A binder for this site has to hold a surface of mixed chemistry, where nonpolar side chains and the backbone of a β-strand lie among charged helices and a flexible-looking loop. Each polar group it buries gives up water and needs a partner in return. The target is an AAA+ ATPase domain-containing protein from core chlorophytes, possibly a single domain of it, and the binder is a nanobody. Structures and binding effects here are a model's plausible estimates, and none is measured.

The target sequence is: MAKRHIFVTGPPGVGKTTLCTAVAADLLRKGLCVTGFHTTEQRDSSGERTGFQVVTMDGKRGELARVKEAGAGPRVGKYLVNVPSFEALALPTLRKGQGLVVIDEVGKMELFSRGFFPAVRAVLDAPGAVVLGSVPVPRSGAAPLREVAEVTSRPDVEVVVVTRENRDRLVGELSDRLSGSLQALAPAQPTEQSA

The starting nanobody, numbered sequentially rather than by an antibody scheme, is: QVQLQESGGGLVQAGGSLRVSCAASGRTSSIYLMAWFRQAPGKEREFLAAMDRDGNTVYGDSVRGRFTISRDYAKNSVDLQLDGLRPEDTAVYYCAAKALTRSSSYLTLRNYWGQGTQVTVSS

The predicted pose of the binder on its target:
């Protein structure tokens, strides 16, 4: 089976989001359709991390999680996850099912949304879509995530490990692979303009 | 590089139990996750359970509470205990190993698959 989709993995701070956004920017410059979302850290003026945002590829922003001592909802460490905000921003970006779809990240915070993983599966199964996403690094001391095990076991998914040594050259390599995959799909979608 | 051998499949009556085993050989030090999947005729391959090097486990929703993944250190295998079997559990059960490998200029995660073992549940 062809490996249509690419997920990157690696330790926090290695540059997964920077890589995903750089590749997406390159494909946009080539005139290809890009949807989906990525995540960013939020920090205060002293450099201390205060939360995370969802950023859609068309530039809308909202809270994914923030440091908060009290509040209703799921938590990852000290961060309270804003599931309604994530769903309102991220899920609509996954519905088109064509072009490059950025999914950064299929991770613990995002997976509190019960609608998220079904949407990820639907995009991965969509005949007109190519996914560039990220997954948490497999690490000792953390239970495996079922959804990550499922995604990384797909015959149409390749998982690439990002390191400090390879991250800069991966931009060009992944851009070429993903644009080639998208160009190979264009003749196979005779009803694309209907959505 | 990594070879997987499943065993323990067979015919069992509804409500019964079976234990399937997966022995890994070759370059097993690169394996970070062992998993069980199944595939019934005409259906997509379904995730059942996984275990990492430290013994942490995760289960698919359809089998939670009925199937148990474990490691048998005496056999050097990862086993799946199948309890409360139903006719819809009839499938080929596959073992998978996820390993870090070097591909060209970067590391990738590779899946290795066994040939599978048939489980048939009669009504």
């Amino acid at each position: 089976m062809a490996k249509r989709h690419i997920f990157v993995t690696g330790p926090p701070g290695v540059g997964k989001t920077t890589l995903c956004t750089a590749v997406a920017a390159d494909l946009l410059r080539k005139g290809l359709c890009v949807t989906g979302f990525h995540t960013t850290e939020q920090r205060d003026s002293s450099g201390e991390r205060t939360g995370f945002q969802v950023v859609t590829m068309d530039g809308k922003r909202g809270e994914l999680a923030r440091v908060k001592e009290a509040g209703a909802g799921p938590r990852v460490g000290k961060y309270l996850v804003n599931v309604p905000s994530f769903e309102a921003l991220a899920l609509p970006t996954l519905r088109k099912g064509q072009g490059l779809v950025v999914i950064d990240e299929v991770g613990k915070m995002e997976l509190f949304s019960r609608g998220f993983f079904p949407a990820v599966r639907a995009v991965l199964d969509a005949p007109g879509a190519v996914v560039l996403g990220s997954v948490p690094v497999p690490r000792s001391g953390a239970a495996p995530l079922r959804e990550v095990a499922e995604v990384t076991s797909r015959p149409d998914v390749e998982v690439v490990v990002v390191t400090r040594e390879n991250r800069d050259r991966l931009v060009g390599e992944l851009s070429d692979r993903l644009s080639g995959s998208l160009q190979a799909l264009a003749p196979a979608q005779p009803t694309e303009q209907s959505a | 590089q990594v070879q997987l051998q499943e065993s323990g499949g067979g015919l069992v009556q509804a409500g019964g139990s079976l234990r399937v085993s997966c022995a890994a050989s070759g370059r097993t030090s690169s394996i970070y996750l062992m998993a069980w999947f199944r595939q019934a005729p005409g259906k997509e391959r379904e995730f059942l359970a996984a275990m990492d090097r430290d013994g942490n486990t995760v289960y698919g929703d359809s089998v939670r509470g009925r199937f148990t993944i474990s490691r048998d250190y005496a056999k050097n295998s990862v086993d799946l205990q199948l309890d409360g079997l139903r006719p819809e559990d009839t499938a080929v059960y596959y073992c998978a190993a996820k390993a870090l490998t070097r591909s060209s200029s970067y590391l990738t995660l590779r899946n290795y698959w066994g040939q599978g073992t048939q489980v048939t549940v009669s009504s």

In the starting model, the nanobody's CDR3 runs along a target strand, with Leu107 and Leu109 making backbone hydrogen bonds to the target's Val161 and Val159. CDR1, CDR2 and framework residues meet the stretch from Pro138 to Ser153. Each design is compared with the working design, the best so far, which changes only when a design improves on it.

The first design combines Y32S, Y59S and L100A, and is predicted to bind more weakly. In the starting nanobody, Tyr32 of CDR1 rests on the target's Pro138, while Tyr59 of CDR2 and Leu100 of CDR3 only graze Arg146 and Val161, respectively. The variant cannot be placed reliably. Each mutation shrinks a side chain, which may cost packing or loop support, but their effects cannot be separated.

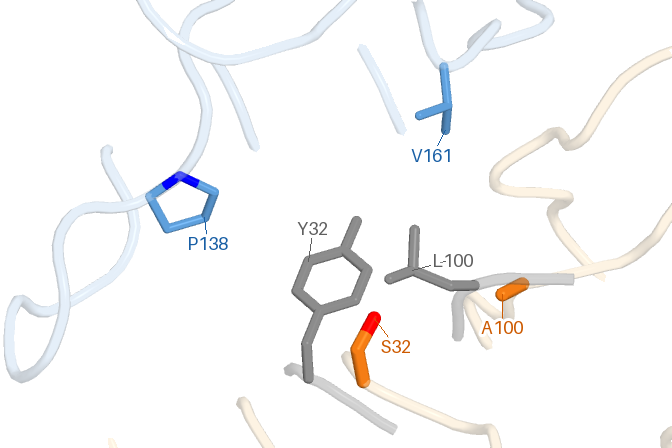
Y32S and L100A near the target's Pro138 and Val161, with old side chains in gray, new ones in orange and target residues in blue. Each close-up shows one of several predicted models, with close polar atoms joined by dashes; the description keeps to bonds found in a majority of the models.

With Y106L in CDR3, predicted binding is essentially unchanged. Tyr106 lies against the target's Val160, Leu170 and Glu173 and hydrogen-bonds to Arg177, whereas leucine only brushes this area. Apparently neither the ring nor its hydroxyl is indispensable at this stage. The working design keeps tyrosine.

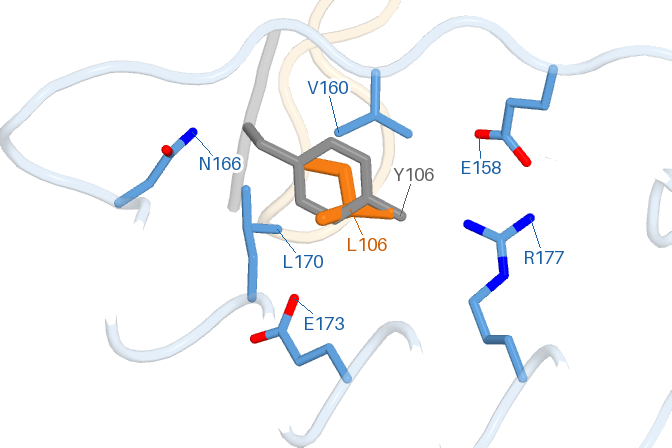
Y106L beside the target's Val160, Leu170, Glu173 and Arg177.

Y106E, at the same position, is predicted to bind more weakly, and no dependable pose emerges. Glutamate might seem a good partner for the target's Arg177, but it would also bring a negative charge near Val160, Leu170 and the acidic Glu173. Since leucine is tolerated, charge is a likelier cause than loss of the ring.

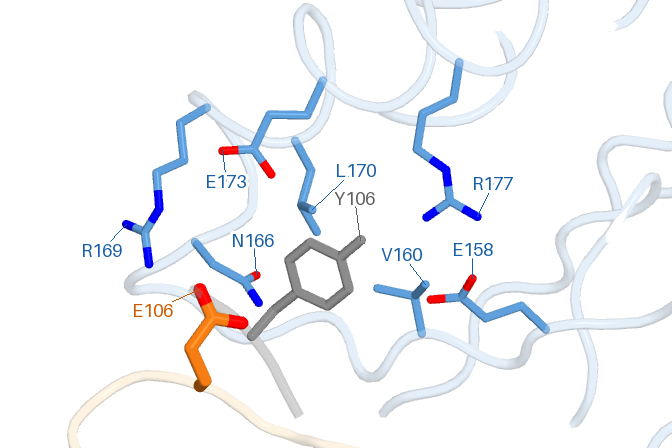
Y106E laid onto the earlier pose, among the target's Glu158, Val160, Leu170, Glu173 and Arg177.

The combination of Y32H, D54V and T108S is predicted to bind much more weakly. It alters Tyr32 on the target's Pro138, removes the hydrogen bonds from Asp54 of CDR2 to Ser140 and the Gly141 backbone, and trims Thr108 of CDR3, which lies against Glu158. The resulting pose is too uncertain to assign blame.

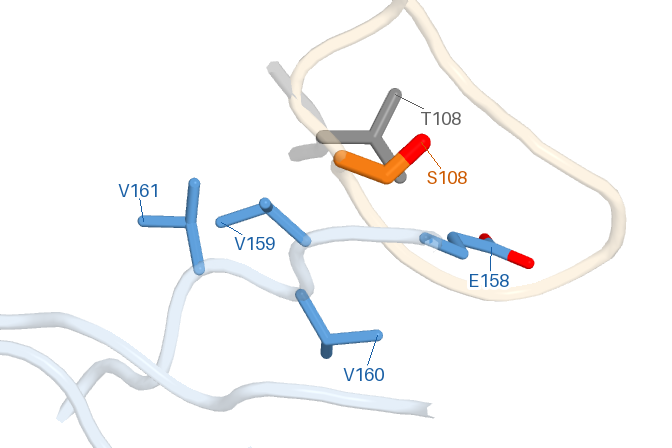
T108S beside the target strand from Glu158 to Val161.

Y59F makes no appreciable difference to predicted binding. Both rings barely reach the target's Arg146, so the hydroxyl seems to contribute little, and Tyr59 stays.

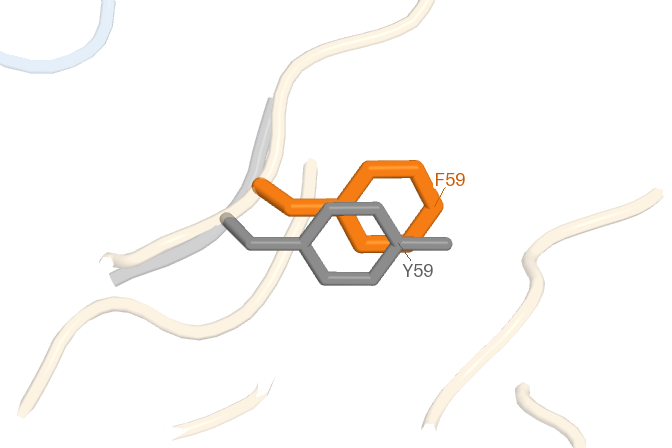
Y59F, with no target residue close enough to be drawn.

D54Q also leaves predicted binding about where it was. Glutamine gives up the aspartate's hydrogen bonds to the target's Ser140 and Gly141 and finds no stable contact of its own. Exposed hydrogen bonds often earn little because water makes equally good ones, which may be the case here. Asp54 is retained.

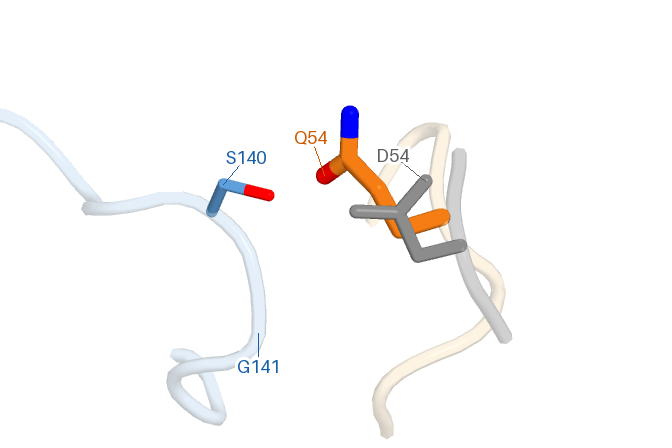
D54Q next to the target's Ser140 and Gly141.

A design carrying S105T, T108S and N111W, all in CDR3, is predicted to bind more tightly. Asn111 offers only a hydrogen bond to the backbone of the target's Thr152. Tryptophan keeps that bond, adds hydrogen bonding to Thr152 itself, and spreads over Ala149, Thr152 and Ser153. Thr105 loses the serine's bonds to Arg169 and Glu173, and Ser108 only skims the strand.

Elsewhere in the nanobody, Lys98 loses its hydrogen bonds to the target's Thr152 and Ser153, while Tyr106 gains packing on Leu174 and Leu109 on Pro138. The added tryptophan surface is an attractive explanation, although this design does not isolate it. All three mutations enter the working design.

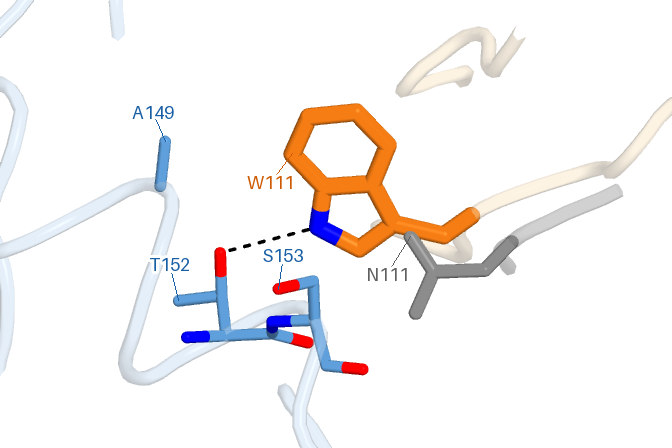
N111W against the target's Ala149, Thr152 and Ser153.

L100R, Y106F and L109S together are predicted to bind far more weakly, leaving no trustworthy pose. Arginine puts a charge where Leu100 grazes the target's Val161, and phenylalanine removes the hydroxyl of Tyr106. Serine strips away the side chain with which Leu109 covers Thr9, Pro138, Val159 and Val161. That lost nonpolar cover is a reasonable suspect, but any of the mutations could contribute.

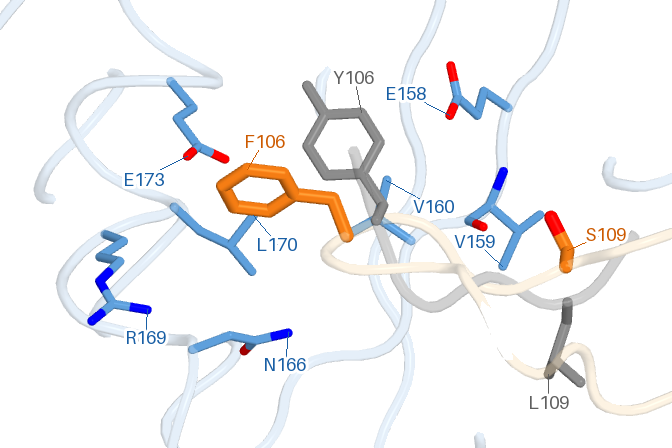
Y106F and L109S laid onto the earlier pose, near the target's Val159, Val160, Leu170 and Glu173.

The single mutation S108M gives tighter predicted binding. Where serine barely meets the target strand, methionine lies against Glu158, and the nanobody's Tyr106 gains contact with Glu173. Even a charged residue such as glutamate has methylene groups on which a nonpolar side chain can rest, and this may explain the gain. Met108 joins the working design.

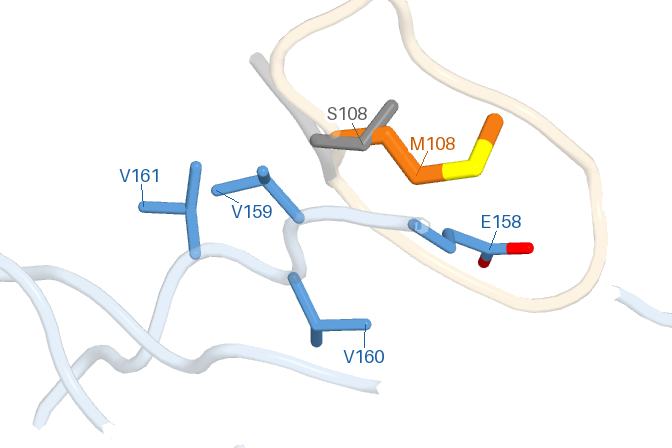
S108M alongside the target's Glu158, Val159, Val160 and Val161.

L107K is predicted to bind much more weakly. Leu107 both pairs with the backbone of the target's Val161 and packs on its side chain, whereas the lysine variant has no reliable pose. Lysine could in principle make the same backbone bond, so a poor side-chain match to the nonpolar valine is the likely problem.

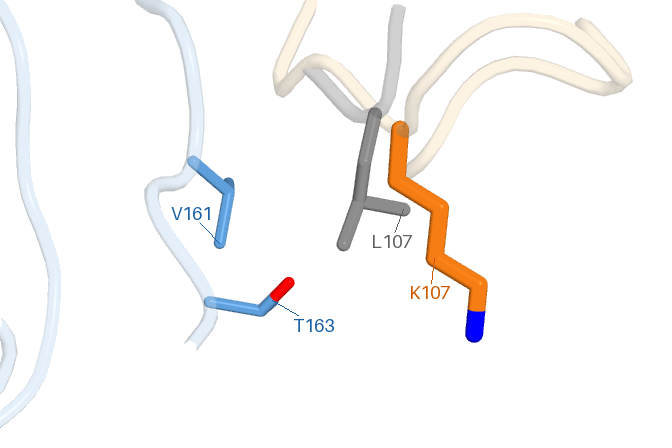
L107K near the target's Val161 and Thr163.

With M108V, the nanobody is predicted to bind more tightly. Valine keeps the contact with the target's Glu158 and adds Val159, while neighboring Leu109 packs on Thr9. Being β-branched, valine favors an extended backbone and has less freedom to lose than methionine, so it may steady the strand pairing while still supplying nonpolar surface. The working design now carries Val108.

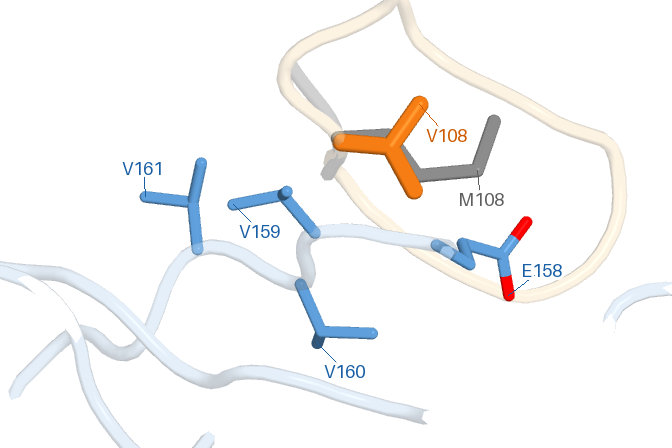
M108V alongside the target strand from Glu158 to Val161.

Predicted binding becomes far weaker with W111F. Phenylalanine still touches the target's Thr152 and Ser153, but it loses Ala149 and the hydrogen bonds to Thr152, and Leu109 slips off Thr9. An aromatic ring alone is evidently insufficient. Tryptophan probably suits this spot because it combines a broad face with an NH donor.

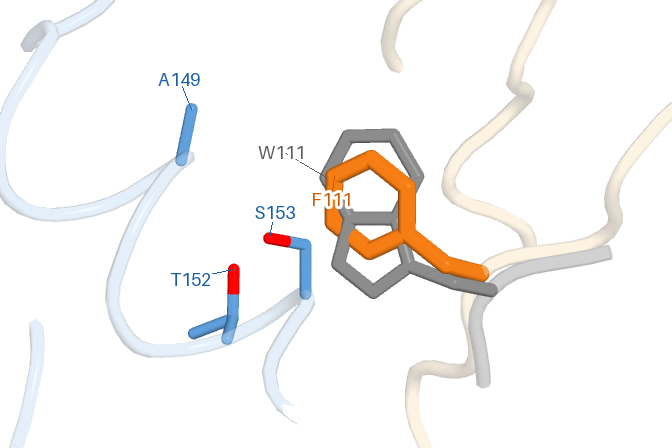
W111F beside the target's Ala149, Thr152 and Ser153.

L107V is predicted to bind much more weakly. Valine preserves both the backbone bond and the packing with the target's Val161, so the contacts do not explain the loss. Its shorter reach or its branching may fit less well.

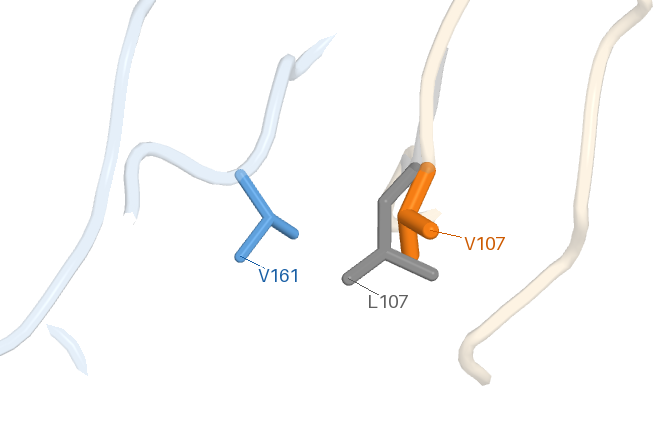
L107V against the target's Val161.

D52L, in CDR2, also leads to much weaker predicted binding. Asp52 only lightly touches the target's Ala142 and Pro144, yet with leucine the complex can no longer be modelled with confidence. The aspartate may help shape its own loop, or there may be little room for more bulk.

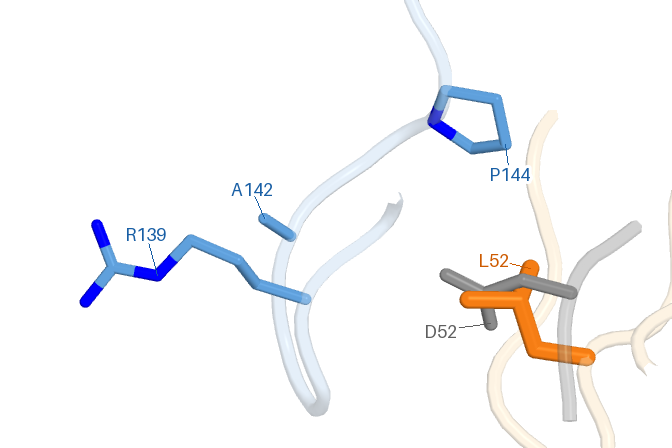
D52L near the target's Arg139, Ala142 and Pro144.

For D52Y, the prediction is again far weaker binding. Tyrosine hydrogen-bonds to the backbone of the target's Arg139 and Ala142 and packs along Arg139 to Gly141, but the pose shifts. The nanobody's Leu33, Phe37 and Phe47 lose their contacts with Pro144, Ser153 and Ala149, respectively, and its Glu44 approaches the like-charged Glu150. The local gains, including new contacts for Asn56 and Val58, seem to come at the expense of the wider fit.

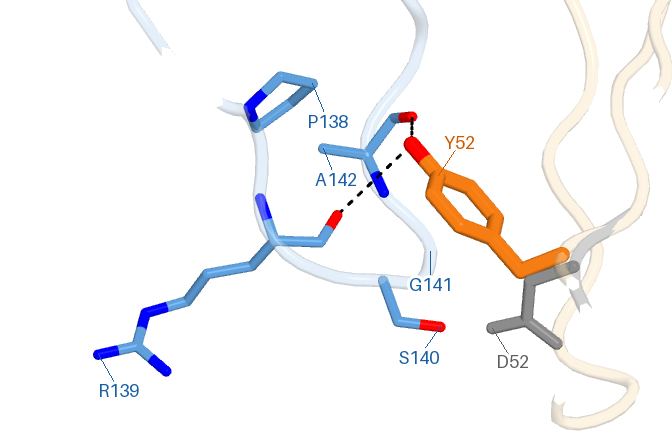
D52Y by the target loop from Pro138 to Ala142, with the old binder laid onto the new pose.

The CDR2 mutation N56M is predicted to bind far more weakly. Methionine rests on the target's Ala143 just as asparagine does. Farther away, Tyr106 trades packing on Leu174 for a hydrogen bond to Arg177, and Leu109 leaves Thr9. These small changes do not clearly account for so large an effect.

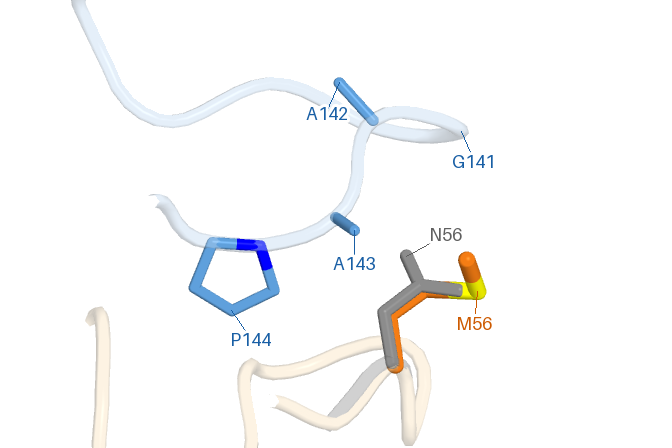
N56M beside the target loop from Gly141 to Pro144.

L109T greatly weakens predicted binding. Threonine keeps the backbone bond to the target's Val159 and touches Val159 and Val161, but does not reach Thr9. A short, polar side chain probably fills this space poorly, an inference that also fits the earlier design containing serine here.

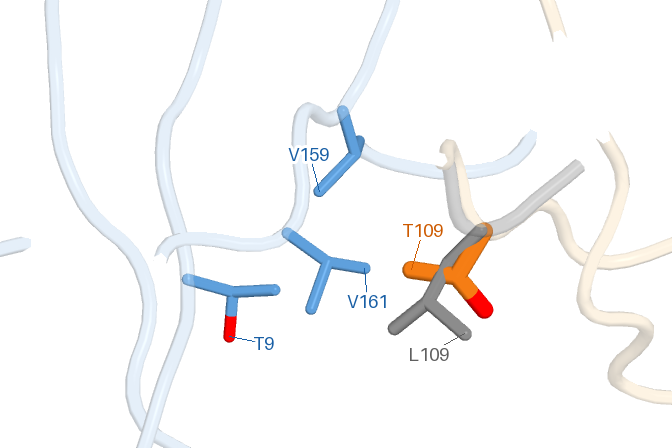
L109T among the target's Thr9, Val159 and Val161.

The design with L107I is predicted to bind much more weakly. Isoleucine retains leucine's contacts with the target's Val161, though Phe47 loses Glu150 and Leu109 loses Thr9. The two side chains have the same volume and similar hydrophobicity, so with the valine result this suggests that β-branching is unwelcome at position 107.

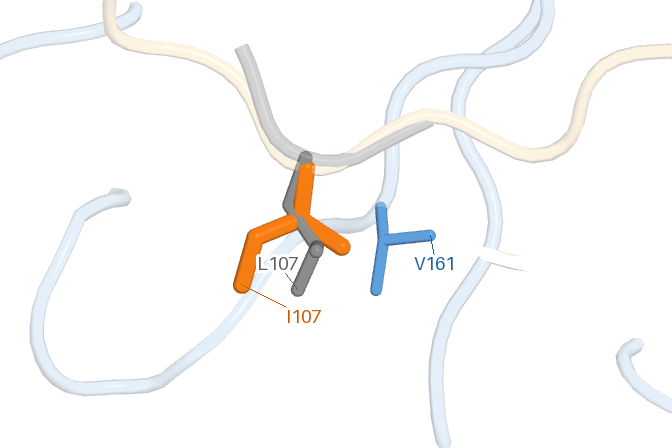
L107I against the target's Val161.

The best design overall is the one obtained with M108V, which differs from the start by S105T, T108V and N111W. It is predicted to bind much more tightly than the starting nanobody, with a confidently modelled interface.

Its sequence is: QVQLQESGGGLVQAGGSLRVSCAASGRTSSIYLMAWFRQAPGKEREFLAAMDRDGNTVYGDSVRGRFTISRDYAKNSVDLQLDGLRPEDTAVYYCAAKALTRSSTYLVLRWYWGQGTQVTVSS

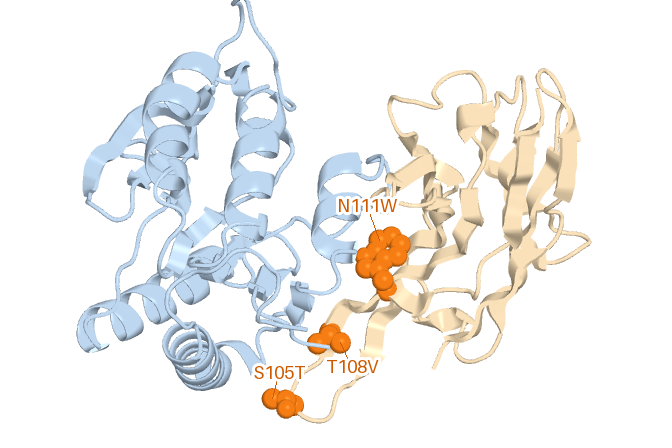
The final complex, with the target in pale blue, the binder in pale orange and the side chains that differ from the start as orange spheres.

For this target, the predictions favor a CDR3 that pairs with the backbone of Val159 and Val161 and carries closely fitted nonpolar side chains. They favor leucine at binder positions 107 and 109, valine between them against the target's Glu158 and Val159, and tryptophan at 111 to cover Ala149 to Ser153 and hydrogen-bond to Thr152. Position 106 appears to suit an uncharged, largely nonpolar residue. Around this core, the nanobody's Tyr32, Leu33, Phe37, Phe47, Val58 and Trp113 supply packing from Pro138 to Ser153, and Asp52 and Asn56 are best kept, while the hydrogen bonds of Asp54 look dispensable. The predictions disfavor negative charge at 106, lysine or β-branching at 107, a small polar residue at 109, phenylalanine at 111, and bulkier hydrophobic residues at 52 or 56.